Q: The target is the arsenic resistance N-acetyltransferase ArsN2, from Burkholderiaceae.

Target sequence: MTSSPKSSKTTSNMKIRAARSDDLDAIKALLAENGLPVSDITADLLGDFAVAEDAGGSLVGSVGLELHGPDALVRSLAVARTARSAGLGSRLLAQVEQVARTKSVSDLWLLTMTASEFFGRAGYSVVHRSNAPAALRASHQFAELCAATAVCMQKKL

Starting minibinder sequence: DEEIRAAAAFERLFKFKEERLRELLRRGEISREDFAEAVQFMYAEAQRAYASPEGAARVVGMTEEDKEEAFEEVLEFIERRRREQ

Structure prediction before any mutation:
Amino acid sequence: MTSSPKSSKTTSNMKIRAARSDDLDAIKALLAENGLPVSDITADLLGDFAVAEDAGGSLVGSVGLELHGPDALVRSLAVARTARSAGLGSRLLAQVEQVARTKSVSDLWLLTMTASEFFGRAGYSVVHRSNAPAALRASHQFAELCAATAVCMQKKL
Amino acid sequence: DEEIRAAAAFERLFKFKEERLRELLRRGEISREDFAEAVQFMYAEAQRAYASPEGAARVVGMTEEDKEEAFEEVLEFIERRRREQ
């Protein structure tokens, strides 16, 4: 008896790649559709973003990373409504975590208003915001964009 | 630990309101523009009304009825915005 190789979603119709500056408008549209802040999204910030494309080349996912020495902020994780059944959020998160490892990041941090269960399943733990390094607490996301009441989570790499 | 309990309670309240808005959107009772603006209002509300120790304590203690009443404020925001257009 021979078994066929199992076709997986990671080789199907969605591709994850590094963001480019010309993705800016599409990323902002995706974030706004998901109720996420867009006011600090500029082309310069996209250097450590990743995007997901469907088979037609449309952006259906994003995730960002902000580096602060051995710490990094995971931000702007969004998946289009049309792509949510494919596990794409987990794939995007895994991608940015791998990038962080290659850049010698030891700790990942994030703020979320709605997704603490998703990140919990990905190995993040709820922590006090004051546990975050000063550089992160001074960042635009921590200081101004996310509600003071957002859940703060950490994962050691 | 009061900080962590408060954050969890805010997440529950925010999700409660968002789920109600998505139901209205699905039924066609609000537009996508209404939804987006209501979510931004909810975000600002969390920053202003609930970040204080008093606001945090109130959210931690909310009953389901209290959450319904809090959602009514979101609906009032939508109605005010529509009247101004």

A: All structures and effects on binding discussed here are inferred by computation, not measured.

Q: What does the binder substitution Q47Y do?

A: Gln47, on the binder's second helix, rests against target Ala147 and hydrogen-bonds to the backbone of Ala148. With tyrosine there, predicted affinity falls sharply, and the starting design remains the current lead. No reliable bound arrangement emerges. A large, rigid ring probably cannot reproduce the amide's fit against this target loop.

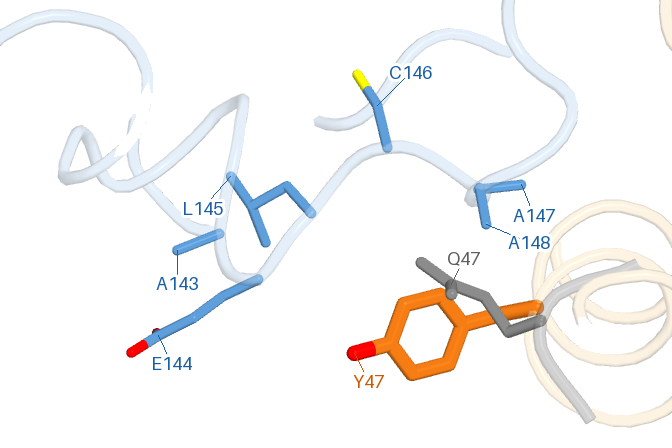
Q47Y beside target Cys146, Ala147 and Ala148, with the old side chain gray, the new one orange and target residues blue. Throughout, dashed lines are the polar contacts of just the one model drawn; the discussion ignores those that don't recur across predictions.

Q: Lys15, on the binder's first helix, lies against target Thr114. How does K15E fare?

A: It is strongly disfavored by the calculation and is dropped. The binder has no dependable placement, so the cause is uncertain, but reversing the charge may bring repulsion from nearby target Glu117.

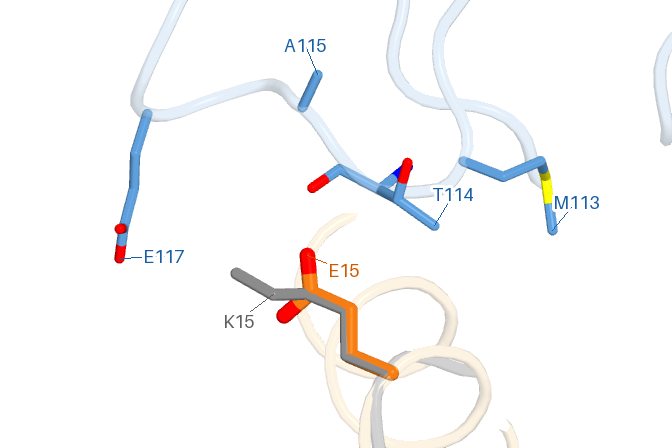
K15E overlaid on the current lead's pose, with target Met113, Thr114, Ala115 and Glu117.

Q: What about A7L, where the first helix meets target Val151 through a small alanine?

A: Predicted affinity rises, and this variant becomes the current lead. Leu7 sits against target Thr149 instead, and binder Tyr50 gains contact with that threonine too, while binder Glu3 loses a hydrogen bond to the backbone of target Arg129. Fuller packing around Thr149 plausibly outweighs the lost bond.

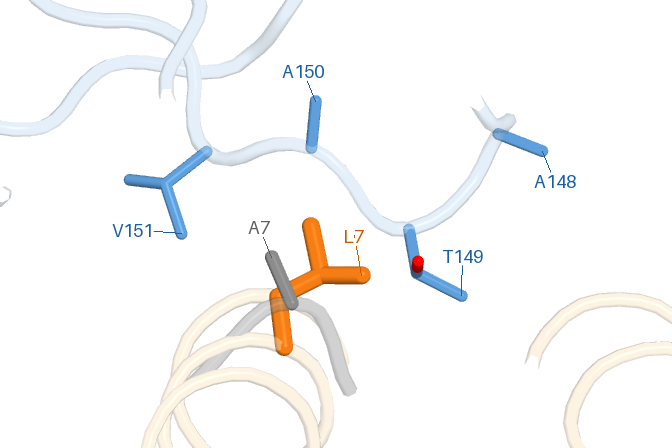
A7L with target Ala148, Thr149, Ala150 and Val151.

Q: Glu3, early in the first helix, touches target His128 and hydrogen-bonds to it. What happens with E3Q?

A: The modelled interaction gets much weaker, so Glu3 stays. The variant yields no trustworthy complex to inspect. Glutamine has nearly the same shape and can still form hydrogen bonds, which suggests that the negative charge matters beside this histidine.

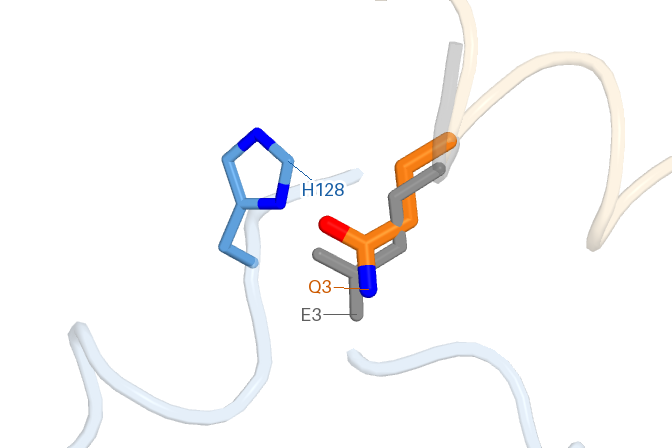
E3Q beside target His128.

Q: Its neighbor Ile4 nestles against target Val126 and His128. What is the effect of I4A?

A: It is predicted to diminish binding greatly and is not kept. The calculation cannot place this binder with confidence. Alanine's single methyl group is probably too short to cover the surface that isoleucine shields from water.

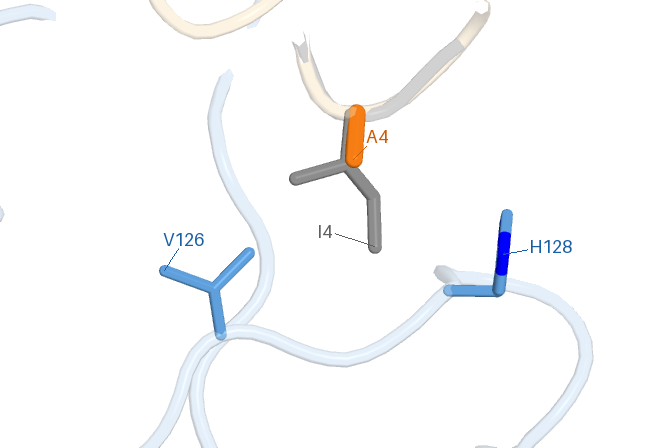
I4A superimposed on the current lead's pose, with target Val126 and His128.

Q: How does Q47M compare, replacing the glutamine that touches target Ala147 and bonds to the Ala148 backbone?

A: Predicted affinity falls steeply, and the current lead keeps Gln47. Met47 only grazes Ala148. Methionine is flexible and similar in size to glutamine but has no amide, so the missing hydrogen bond is the likely cost.

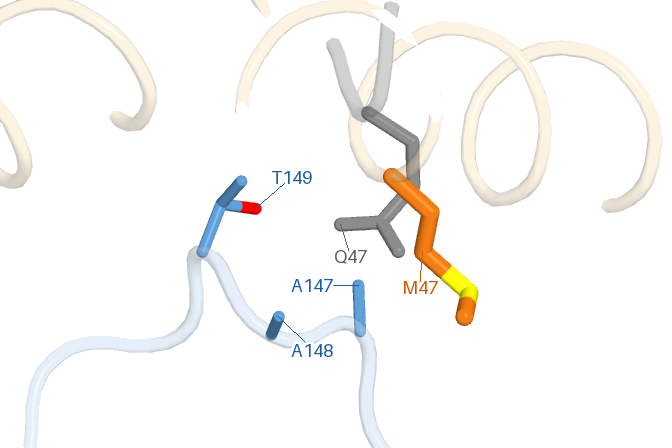
Q47M with target Ala147, Ala148 and Thr149.

Q: Phe35, on the binder's second helix, only brushes target Glu33 and Gly35. What does F35L give?

A: The calculation disfavors it heavily, and Phe35 is retained. No convincing binding geometry is found. Such faint contacts do not explain so large an effect, though the ring may help hold the binder's own helices in position.

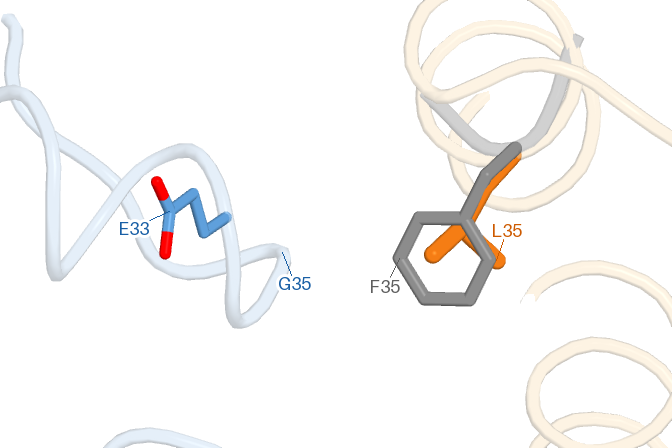
F35L overlaid on the current lead's pose, with target Glu33 and Gly35.

Q: And E18L? That first-helix glutamate makes only glancing contact with target Asn34 and Thr114.

A: The modelled interaction gets stronger, so E18L joins A7L in the current lead. Leu18 itself just skims target Asn34, Gly35 and Thr114. Elsewhere, binder Arg22 gains a hydrogen bond to target Asn34 and binder Phe35 settles against target Glu33, although binder Arg26 comes near the similarly charged target Arg81. Removing a carboxylate with no good partner may let this region sit closer.

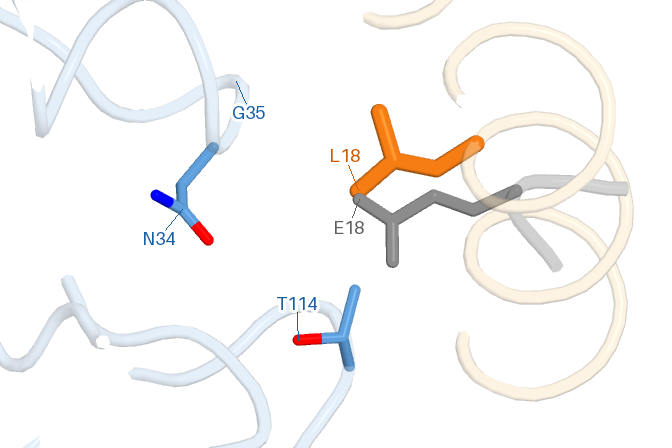
E18L with target Asn34, Gly35 and Thr114.

Q: With binder Phe35 now resting on target Glu33 and Gly35, what does F35I do?

A: Predicted affinity falls a long way, leaving the current lead unchanged. The bound position is again unresolved. Both leucine and isoleucine are nonpolar, so the position seems to need something more, perhaps the size or flat face of the ring.

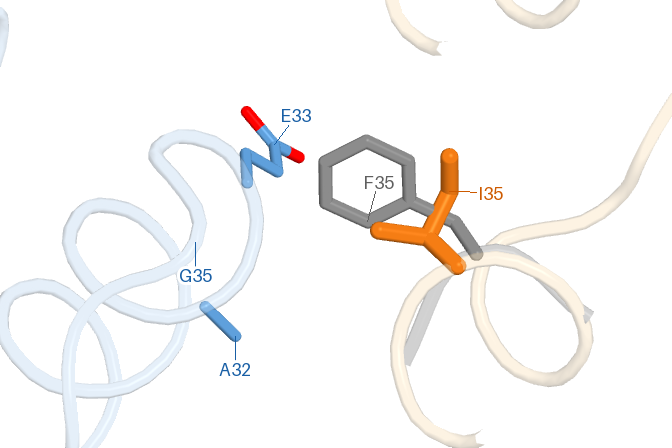
F35I superimposed on the current lead's pose, with target Ala32, Glu33 and Gly35.

Q: Asp1, just ahead of the binder's first helix, hydrogen-bonds to target His128. How does D1S fare?

A: It is predicted to diminish binding, so Asp1 stays. Ser1 makes no lasting target contact. Binder Ile4 also loses its packing with His128, and binder Glu11 with target Val151. In this setting, aspartate may help steady the start of the helix.

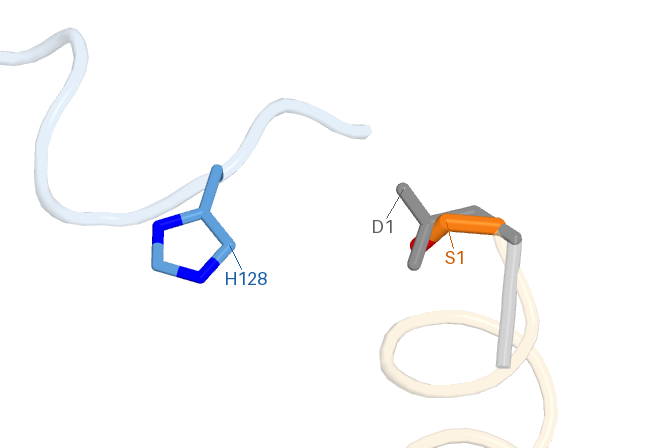
D1S beside target His128.

Q: What comes of Q47W, given that binder Gln47 still bonds to the backbone of target Ala148?

A: A far weaker modelled interaction results, and the substitution is set aside. There is no credible docked structure. As with tyrosine and methionine, losing the amide is a likely cause, and the bulky indole may also crowd the loop.

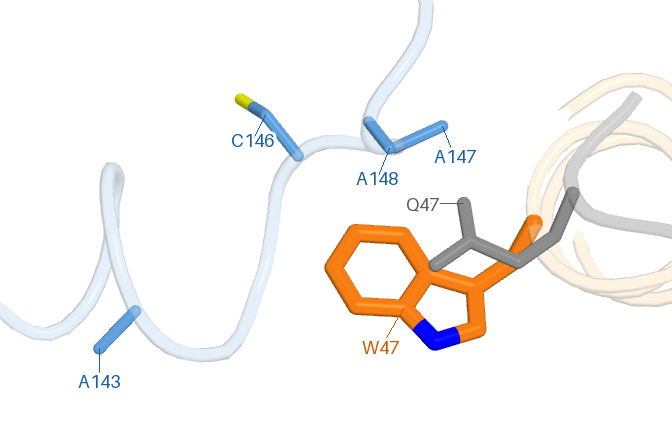
Q47W with target Ala143, Cys146, Ala147 and Ala148.

Q: Arg22, on the first helix, touches and hydrogen-bonds to target Asn34, and lies close to target Arg84. What about R22Q?

A: This variant is favored by the calculation and becomes the current lead. Gln22 hydrogen-bonds to the backbone of target Glu33, while binder Phe35 loses contact with target Gly35. The neutral amide probably relieves repulsion between the two arginines while still providing a polar link.

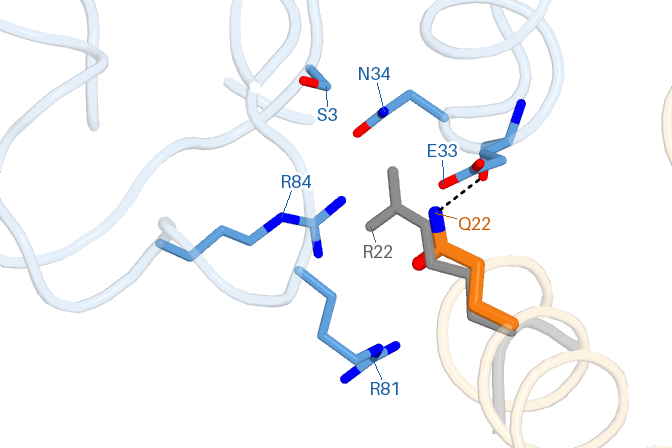
R22Q with target Glu33, Asn34, Arg81 and Arg84.

Q: What does E11G change?

A: Glu11, in the middle of the first helix, contacts target Met113, Thr114, Ser116 and Val151. It hydrogen-bonds to the backbones of Ala115 and Ser116 and to the Ser116 side chain. With glycine, predicted affinity falls, so Glu11 is kept. Gly11 scarcely reaches Met113 and Thr114, binder Phe14 loses contact with Thr114, and binder Gln47 loses its bond to target Ala148. A carboxylate suits the exposed backbone NH groups where a helix begins, and that is probably its role near Ser116.

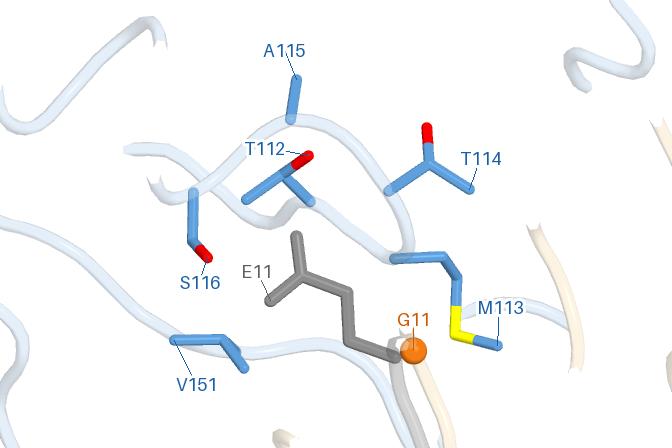
E11G with target Met113, Thr114, Ala115, Ser116 and Val151.

Q: F10N/E11I replaces that same glutamate along with binder Phe10, which leans on target Thr149. What is the result?

A: Together they are predicted to diminish binding severely, and neither is carried forward. No well-defined complex emerges. The pair removes both an aromatic contact and a hydrogen-bonding group, and their shares of the loss cannot be separated.

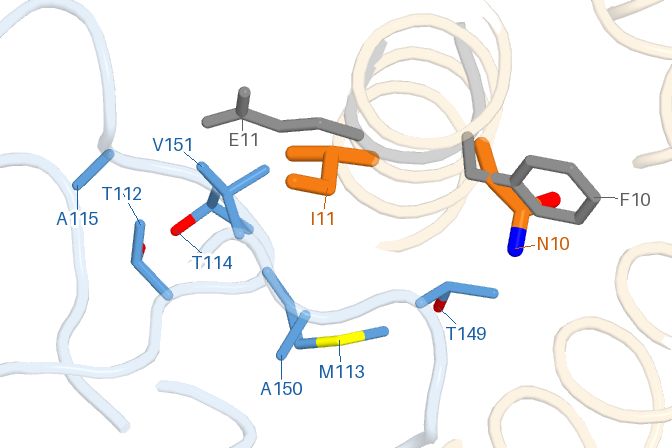
F10N/E11I overlaid on the current lead's pose, with target Met113, Thr114, Ala115, Thr149 and Val151.

Q: Val39, on the second helix, sits against target Gly35. How does V39L do?

A: The modelled interaction gets weaker, and valine stays. Leu39 still meets Gly35, and binder Tyr43 even gains contact with target Met113, so the contacts do not account for the result. A longer side chain may fit less comfortably so near the target backbone.

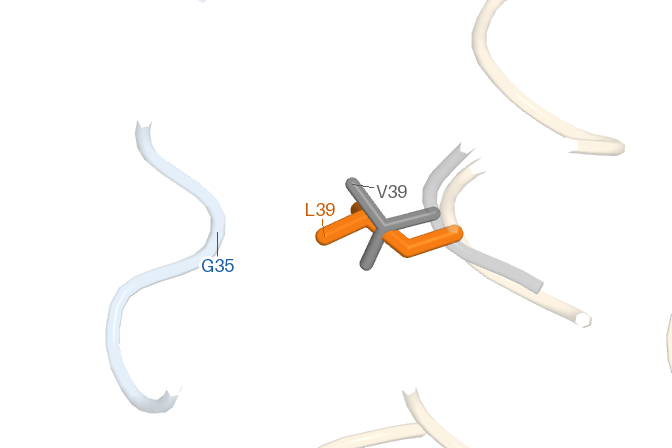
V39L beside target Gly35.

Q: What about A8L/Q47N? Binder Ala8, on the first helix, has no persistent target contact, and Gln47 bonds to the backbone of target Ala148.

A: The pair is predicted to boost binding, and both substitutions enter the current lead. Leu8 reaches target Val151, while Asn47 keeps the Ala148 hydrogen bond and touches target Ala147. Added nonpolar packing, a snugger amide or both could be responsible, since neither substitution appears alone.

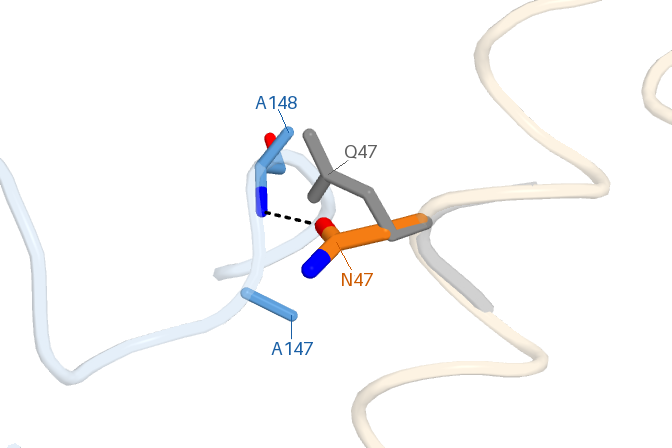
Q47N with target Ala147 and Ala148.

Q: On this current lead, where Asp1 still hydrogen-bonds to target His128, what does D1S do?

A: Predicted affinity is essentially unchanged, and Asp1 is retained. Ser1 makes only fleeting contact with His128. The same substitution is disfavored in the earlier setting, so the value of this bond seems to depend on context. The substitutions added since may make it dispensable.

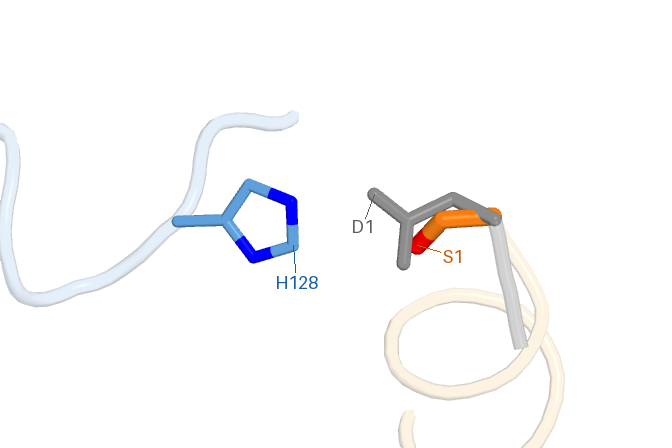
D1S with target His128.

Q: And E11Y, at the glutamate that bonds to target Ala115 and Ser116 and touches Met113, Thr114 and Val151?

A: It is strongly disfavored by the calculation, so the current lead stands. The binder finds no reliable position. Tyrosine presumably gives up the carboxylate's hydrogen bonds, as glycine does, and also adds bulk that the site cannot accommodate.

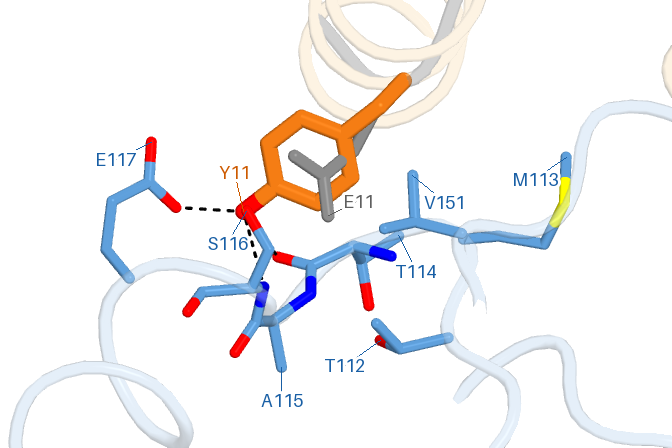
E11Y with target Met113, Thr114, Ala115, Ser116 and Val151.

Q: Which design comes out best overall?

A: The variant carrying A7L/A8L/E18L/R22Q/Q47N does. Its predicted affinity is far above that of the starting design, and its interface is modelled with confidence.

Its sequence is: DEEIRALLAFERLFKFKLERLQELLRRGEISREDFAEAVQFMYAEANRAYASPEGAARVVGMTEEDKEEAFEEVLEFIERRRREQ

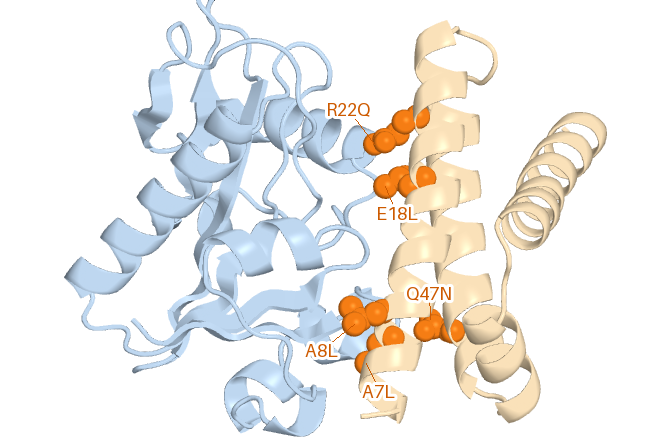
The whole final complex, with the target pale blue, the binder pale orange and side chains that differ from the start as orange spheres.

Q: What does this target want from a binder?

A: Along the first helix, the predictions favor acidic anchors among nonpolar side chains. Binder Glu11 bonds to target Ala115 and Ser116, and binder Glu3 to target His128, where Asp1 helps in one setting but matters little in another. Binder Ile4 covers target Val126 and His128, and binder Leu7, Leu8 and Phe10 cover target Thr149 and Val151. Binder Phe14 lies on target Met113 and Thr114, with binder Lys15 also touching that threonine. Farther along, the predictions prefer uncharged residues facing target Glu33 to Gly35, namely leucine at binder position 18 and glutamine at 22.

On the second helix, they favor phenylalanine at 35 against target Glu33, compact valine at 39 against target Gly35, and an amide at 47 to bond with the target's Ala148 backbone. The best model also has a salt bridge from binder Arg32 to target Glu33, a hydrogen bond from binder Tyr43 to the target's Gly35 backbone, and binder Tyr50 against target Ala148 and Thr149, though no variant tests those positions.

The predictions argue against neutralizing the binder's Glu3, shrinking Ile4, replacing Glu11 or making position 15 acidic. They also disfavor arginine at 22 near target Arg84, leucine or isoleucine at 35, leucine at 39, and aromatic residues or methionine at 47.